The target is a DUF2911 domain-containing protein from a Cytophagales bacterium, and the sequence used here may represent a single domain of it.

Target sequence: MHRTFTATLLLCLITLSAFAQEPLKPKQSPLDMRTYKFEDGTYMKVIYSRPHKRGREVFGELVPYDKIWRTGANQATELTITGPVWFGEQALAAGTYTVFSIPQKDQWTLILNGDLGQWGAFNYAQDQDVLRVTVPVVNTPESWEPFTIDFEQFENHVDMVLIWDRTKVAVSISQQEQ

The site is formed almost entirely by loops, drawn from target residues 25–29, 54–75 and 115–123, with Gln128 contributed by a helix. The binder is a helical miniprotein of 66 residues.

Starting binder sequence: MSKEDKKELQRQFVDFIIDRVGEDKFDDMSQKEEEELYELYKKSKESDNPGEILEKIEEKLKKIFK

In silico complex, binder last:
């Protein structure tokens, strides 16, 4: 009686554990990281997931206009800066910030927010915003399949550029004077 | 709701959807679809009878991916 009950329970546990896991697949929106280092040693790092267009209409459809966007896929984009900078024309302290955005047809509002570890923008809280900057949209001659964030260096500043489909925006970032 | 409670709810929601449709289909969702599902999921956690709301979520997922 004791052994029969134990054997039955063990068989049930074995059958339950046989459920297959989902197969391992490449990520559709892989993680990416881009960096920049200023002459004074101030270092920037952006970490984001890169959604791909895959035949879809992006801004105005997949990503609606006039609504908070995670600025990527899956986890919200995060920017780390190790020293004080001008972000556009606004002072920004060293730190890590979530990068939200509000796409519009002719401009975007870029938002640096203190609430880290977000999935999407579901729990976006405006009272956690550190700064906002509005930047104009420039249309690209070619469609960019993956959403792309990168740093483009100029003589006295660097642009953080954001490009997807035929939409490009950029914010000027420069070292603060002592 | 505390900041930690909101992050836990978010993680539970993400796990809930991925379990039903997989990462690729979740990745394909429009932002509007994600937000509508999240609001339903949040309501299900506040409800004394969550099954009805969870059934609505299942129906909406079928419509999105049929």
């Amino acid at each position: 009686m004791h052994r029969t009950f134990t054997a039955t329970l063990l068989l049930c546990l074995i059958t339950l554990s046989a459920f297959a896991q989902e197969p391992l697949k490449p990520k559709q929106s892989p993680l990416d990281m881009r960096t920049y280092k200023f002459e004074d040693g101030t270092y920037m790092k952006v970490i984001y997931s890169r959604p791909h267009k895959r035949g879809r209409e992006v801004f105005g459809e997949l990503v609606p206009y006039d609504k908070i966007w995670r600025t990527g896929a899956n986890q919200a984009t995060e920017l780390t800066i190790t020293g004080p900078v001008w972000f556009g024309e606004q002072a920004l302290a060293a730190g890590t910030y979530t990068v939200f955005s509000i796409p519009q047809k002719d401009q975007w509002t870029l938002i640096l927010n203190g609430d880290l570890g977000q999935w999407g923008a579901f729990n976006y809280a405006q009272d956690q915003d550190v700064l906002r900057v509005t930047v104009p949209v420039v249309n690209t001659p070619e469609s960019w399949e993956p959403f792309t964030i990168d740093f483009e260096q100029f003589e006295n500043h660097v642009d953080m550029v954001l490009i997807w489909d035929r939409t490009k925006v950029a914010v000027s970032i420069s070292q603060q004077e002592q | 709701m505390s900041k930690e409670d909101k992050k836990e709810l978010q993680r539970q929601f993400v796990d809930f959807i991925i379990d039903r449709v997989g990462e690729d289909k979740f990745d394909d969702m429009s932002q509007k679809e994600e937000e509508e599902l999240y609001e339903l999921y949040k309501k299900s956690k506040e409800s004394d009878n969550p099954g009805e709301i969870l059934e609505k979520i299942e129906e909406k997922l079928k419509k999105i991916f049929k």

All structures and changes in binding described here come from computation, and none has been measured. Each variant is compared with the parent, meaning the best design up to that point.

## Glu23 to Met

Mutating Glu23 to Met, in the binder's second helix, appears to impair predicted binding to the target. In the parent, Glu23 forms a salt bridge with target Lys27, which an uncharged methionine cannot maintain. The loss of that pairing is a plausible cause, although the variant yields no reliable model of the complex in which to examine it. Glu23 is retained.

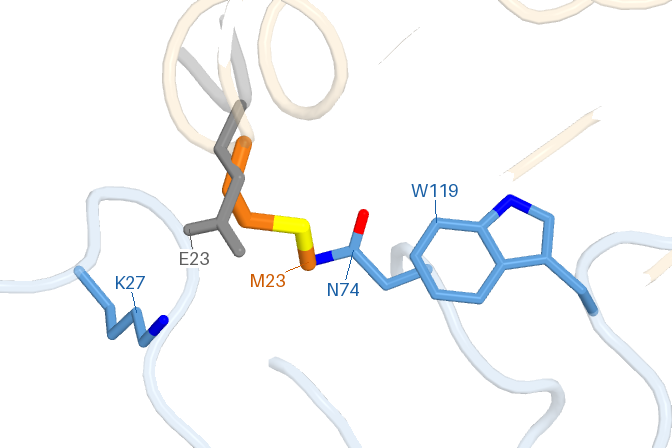
Binder Glu23 to Met is shown with target Lys27, Asn74 and Trp119, with the old side chain in gray, the new one in orange and target residues in blue. Each close-up shows one of several predicted models, with close polar atoms joined by dashes; a bond that most other predictions lack is treated as absent in the text.

## Lys3 to Arg

In the Lys3 to Arg variant, the modelled association with the target is stronger than in the parent. Lys3, near the start of the first helix, rests against target Asp115 and forms a salt bridge with it. Arginine preserves the bridge, while binder Gln10 gains a contact with target Phe122. A guanidinium group can engage a carboxylate through both oxygens, which may help, but the contacts offer no clear explanation. This variant becomes the parent.

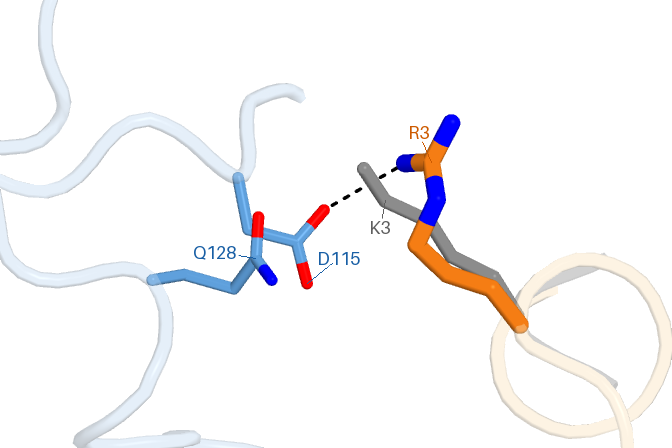
Binder Lys3 to Arg is shown with target Asp115 and Gln128.

## Arg11 to Tyr

For Arg11 to Tyr, also in the first helix, predicted affinity is improved. Arg11 makes no persistent contact with the target, whereas tyrosine packs against target Trp119 and hydrogen-bonds to the backbone of Gly117. Several other contacts shift, and binder Gln10 loses its contact with target Phe122. The gain probably arises because an aromatic ring now covers more of the tryptophan, which binder Val14 and Phe26 already touch. Tyr11 is carried forward.

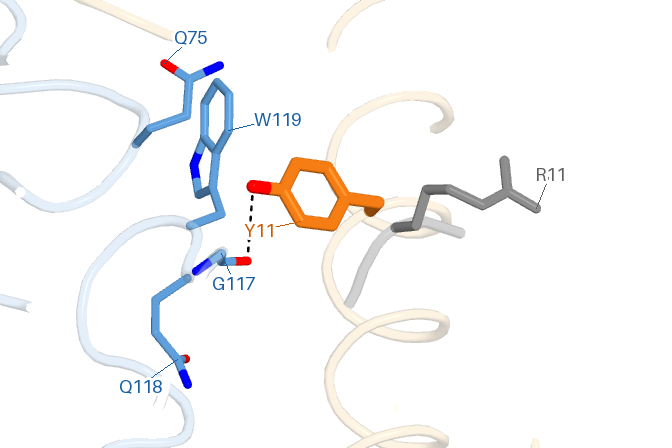
Binder Arg11 to Tyr is shown with target Gln75, Gly117, Gln118 and Trp119.

## Glu23 to Asp with Glu34 to Asn

The variant combining Glu23 to Asp and Glu34 to Asn is expected to bind much less avidly than the parent. Before mutation, Glu23 pairs with target Lys27, while Glu34, in the third helix, pairs with target Arg70 and lies against Phe122. Both replacements are shorter by one methylene group and may fall short of these partners. No dependable pose is obtained, however, and the loss cannot be assigned to either mutation. Both are discarded.

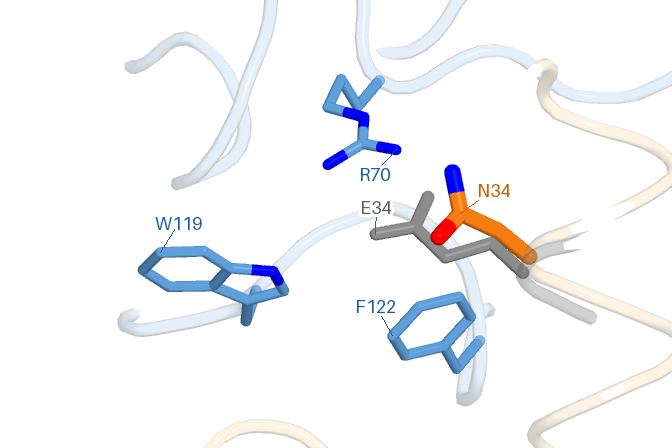
Binder Glu34 to Asn is shown with target Arg70, Trp119 and Phe122.

## Gln31 to Met

Mutating Gln31 to Met, in the third helix, is predicted to impair binding. Gln31 contacts target Pro64 and hydrogen-bonds to the backbone of Ile68, and its own backbone bonds to that of Leu62. Methionine lies against Pro64, Lys67 and Trp69, but the hydrogen bonds disappear. The added packing, even with a new salt bridge from binder Arg3 to target Asp127, seems a poor substitute for an amide that matches the loop backbone. The parent is unchanged.

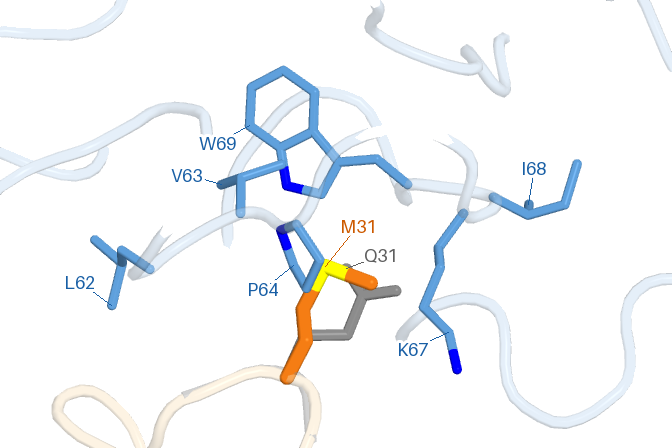
Binder Gln31 to Met is shown with target Leu62, Pro64, Lys67, Ile68 and Trp69.

## Lys7 to Met

In the Lys7 to Met variant, computed binding is about as strong as in the parent. Lys7, in the first helix, forms a salt bridge with target Asp115 and a hydrogen bond to the backbone of Leu116. Methionine gives up both and rests on Gly117. The charge may be dispensable because binder Arg3 also pairs with Asp115, or the new packing may offset its loss. The mutation is not adopted.

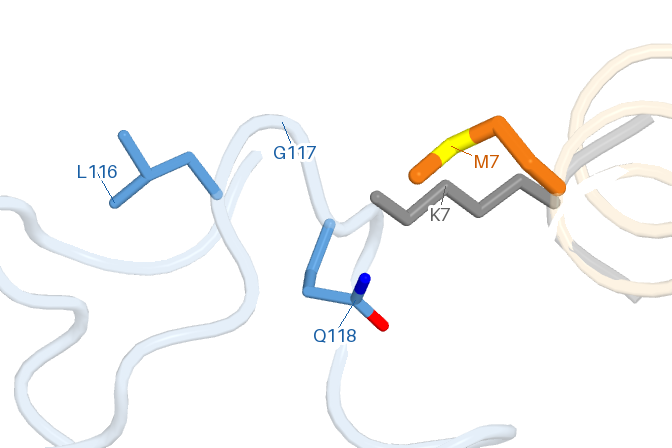
Binder Lys7 to Met is shown with target Leu116, Gly117 and Gln118, with the parent binder overlaid on the variant's pose.

## Gln31 to Arg

For Gln31 to Arg, predicted affinity is severely compromised. The parent's glutamine sits among target Leu62, Pro64 and Ile68, but the variant cannot be placed on the target with confidence, so its contacts are unknown. Arginine is longer and would bring a positive charge near target Lys67. Together with the methionine result, this suggests that the position depends on the size and hydrogen-bonding pattern of glutamine, which is kept.

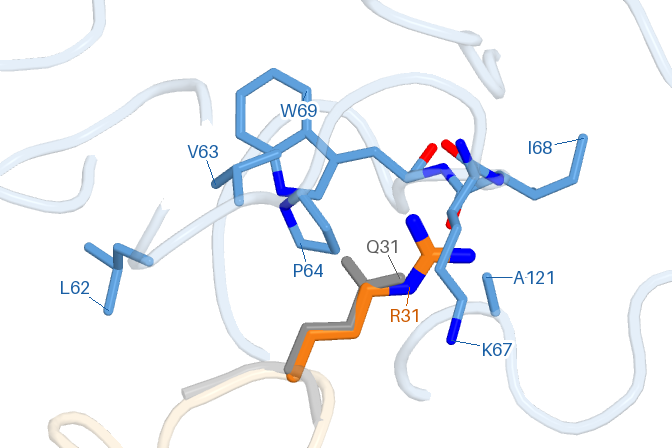
Binder Gln31 to Arg is shown with target Leu62, Pro64, Lys67 and Ile68, with the variant overlaid on the parent's pose.

## Asp28 to Arg with Glu34 to Asp

The variant carrying Asp28 to Arg and Glu34 to Asp is predicted to bind less avidly than the parent. Asp28, in the second helix, forms a salt bridge with target Arg54 and a hydrogen bond with Gln28. Arginine loses both and places like charges together at Arg54, although the backbone bond to Arg56 survives. Nearby, binder Asp24 loses its salt bridge with target Lys25. Asp34 preserves the contacts with target Arg70 and Phe122, so the charge reversal is the likelier cause, but neither mutation is tested alone. Neither is kept.

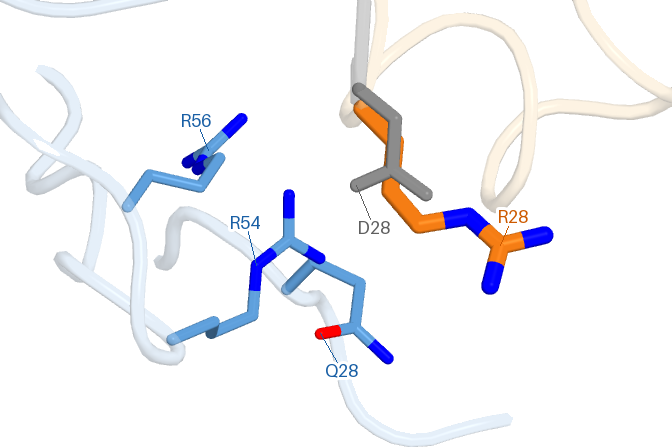
Binder Asp28 to Arg is shown with target Gln28, Arg54 and Arg56.

## Gln10 to Glu

Mutating Gln10 to Glu, in the first helix, appears to improve computed binding. Like glutamine, glutamate packs on target Trp119 and hydrogen-bonds to its backbone and to Asn123. Contact with target Gln118 is lost, as are hydrogen bonds elsewhere, including that from binder Tyr11 to target Gly117. A carboxylate may be the stronger hydrogen-bond acceptor, but the contacts alone do not account for the gain. Glu10 is incorporated into the parent.

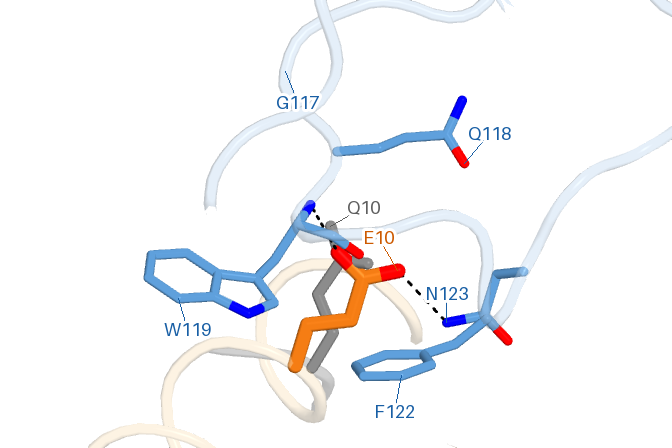
Binder Gln10 to Glu is shown with target Gln118, Trp119, Phe122 and Asn123.

## Ser30 to Lys with Glu34 to Gln

In the variant with Ser30 to Lys and Glu34 to Gln, the modelled association is stronger than in the parent. Ser30, in the loop preceding the third helix, touches only target Leu62. Lysine keeps that contact and extends to target Glu61, packing against it and forming a salt bridge. Gln34 trades the salt bridge with target Arg70 for a hydrogen bond and loses a hydrogen bond to Trp119, while remaining against Phe122. The new ion pair is an attractive explanation, but the two contributions cannot be separated. Both mutations are carried forward.

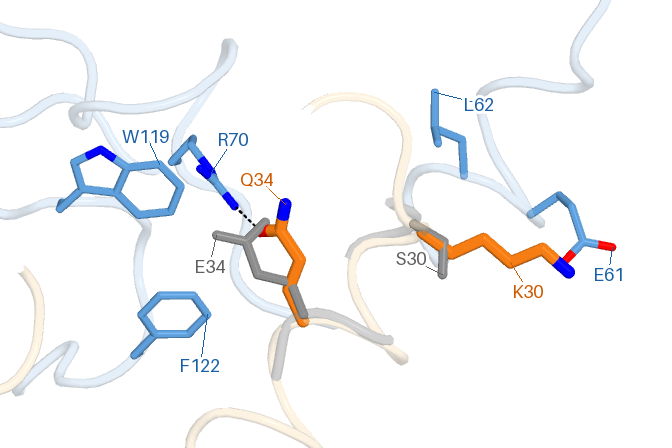
Binder Ser30 to Lys and Glu34 to Gln are shown with target Glu61, Leu62, Arg70, Trp119 and Phe122.

## Glu35 to Arg

For Glu35 to Arg, in the third helix, predicted affinity is reduced. Glu35 forms a salt bridge with target Lys67 and packs on Phe122. Arginine abandons these interactions and instead hydrogen-bonds to the backbone of target Ala121 and Phe122. The new bonds apparently fail to compensate, which is consistent with a preference for negative charge beside Lys67. Glu35 is retained.

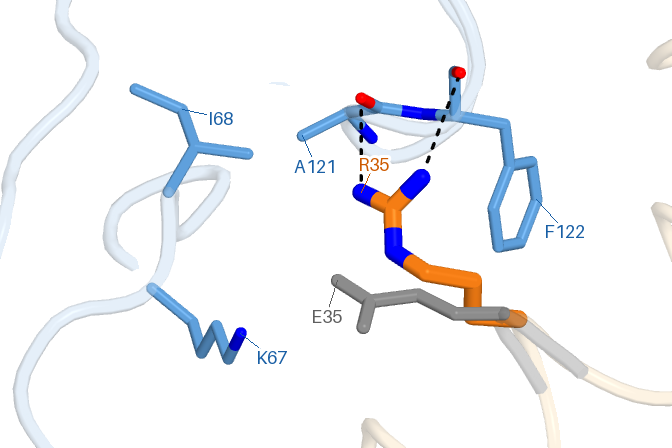
Binder Glu35 to Arg is shown with target Lys67, Ile68, Ala121 and Phe122.

## Lys7 to Arg

The Lys7 to Arg variant is expected to bind about as well as the parent. Arginine maintains the salt bridge with target Asp115 and exchanges the hydrogen bond to the Leu116 backbone for packing against Gly117 and Gln118. Since methionine is also tolerated, this position seems to accept long side chains with or without a positive charge. Lys7 remains in place.

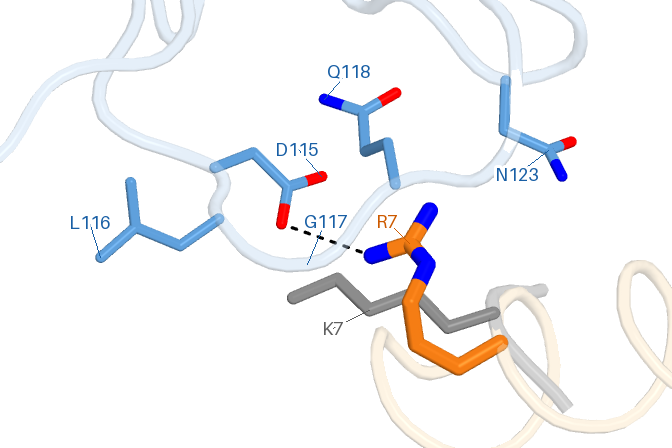
Binder Lys7 to Arg is shown with target Asp115, Leu116, Gly117 and Gln118.

## Lys32 to Asp

Mutating Lys32 to Asp, in the third helix, appears to have little effect on predicted binding. Lys32 has no stable partner on the target, whereas aspartate forms a salt bridge with target Lys67. That lysine already pairs with binder Glu35 in the parent, so a further acid may add little, particularly if it remains exposed to water. The mutation is set aside.

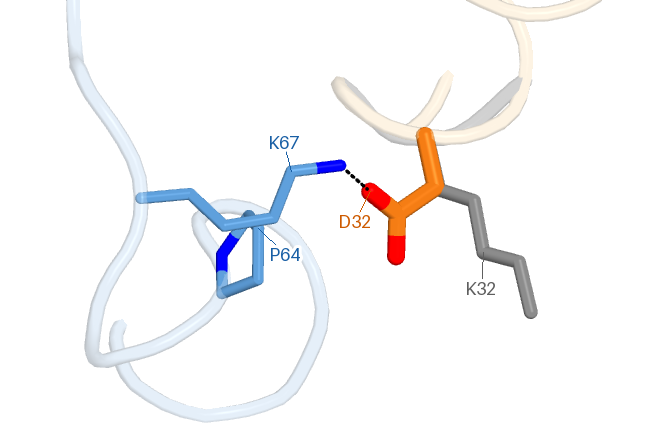
Binder Lys32 to Asp is shown with target Pro64 and Lys67.

## Lys6 to Leu with Lys7 to Arg

In the variant with Lys6 to Leu and Lys7 to Arg, modelled binding is comparable to that of the parent. Leucine rests against target Asn123, as Lys6 does, and Arg7 again pairs with target Asp115 and touches Gly117 and Gln118. Because Arg7 alone makes little difference, the leucine is probably neutral too, implying that position 6 contributes through packing more than charge. The parent is unchanged.

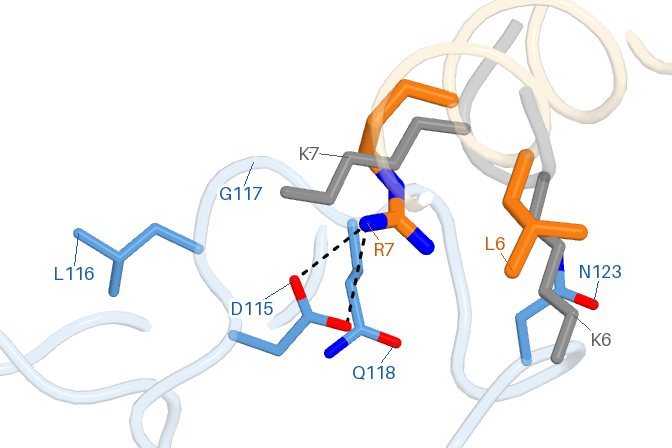
Binder Lys6 to Leu and Lys7 to Arg are shown with target Asp115, Gly117, Gln118 and Asn123.

## Asp27 to Leu

For Asp27 to Leu, in the second helix, predicted affinity is greatly compromised. Asp27 hydrogen-bonds to target Ser29. Leucine instead packs against target Asn74 and Trp119, and binder Asp24 loses its backbone hydrogen bond to target Gln28. A branched hydrocarbon here probably leaves polar groups unsatisfied and disturbs the fit along the loop, at a cost that contact with the tryptophan does not repay. Asp27 is retained.

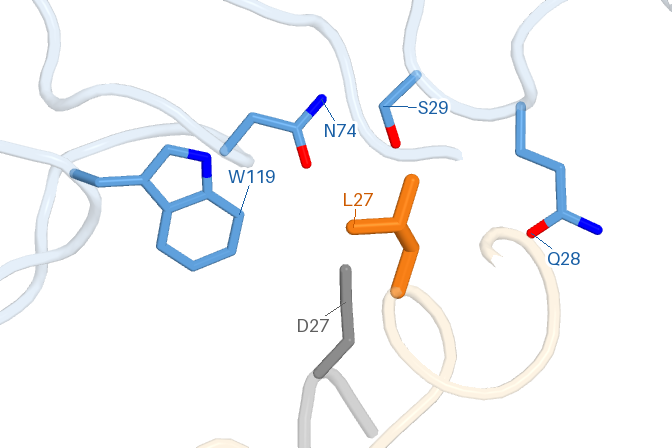
Binder Asp27 to Leu is shown with target Gln28, Ser29, Asn74 and Trp119.

## The final design

The best design overall carries Lys3 to Arg, Gln10 to Glu, Arg11 to Tyr, Ser30 to Lys and Glu34 to Gln. It is predicted to bind far better than the starting design, and its interface is modelled with confidence.

Final binder sequence: MSREDKKELEYQFVDFIIDRVGEDKFDDMKQKEQEELYELYKKSKESDNPGEILEKIEEKLKKIFK

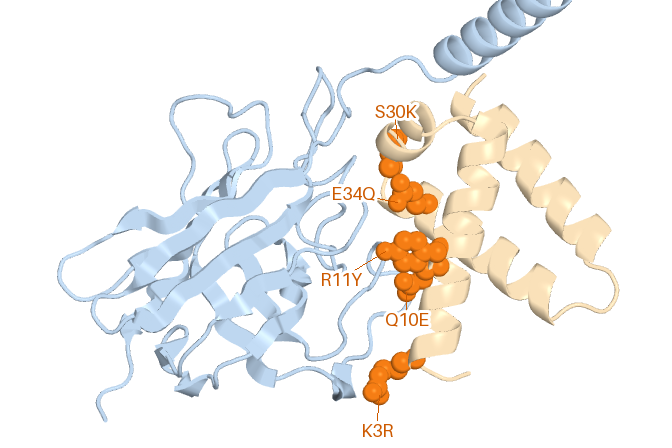
The final complex is shown with the target in pale blue, the binder in pale orange and the side chains that differ from the start as orange spheres.

## What the predictions favor

The predictions favor aromatic and nonpolar side chains around the target's Trp119 and Phe122. Binder Tyr11, Val14 and Phe26 cover the former, and Phe13 and Tyr38 the latter, while Glu10 hydrogen-bonds to the Trp119 backbone and to Asn123.

Around these rings, the models favor complementary charge. Binder Glu23, Asp24, Asp28 and Glu35 face the target's Lys27, Lys25, Arg54 and Arg56, and Lys67, respectively, while binder Arg3 and Lys30 meet target Asp115 and Glu61. Binder Asp27 and Gln31 supply polar groups fitted to the target loops, and Gln34 bonds to target Arg70 without needing a charge. Positions 6, 7 and 32 tolerate the substitutions tried, with no predicted gain.

The changes to avoid, on these predictions, are nonpolar replacements at binder positions 23, 27 and 31, and arginine at 31, 35 and probably 28. Shortening the side chains at 23 and 34 together is also strongly disfavored. Added hydrophobic contact appears useful where it engages a previously idle position, and costly where it displaces a hydrogen bond made by Asp27 or Gln31.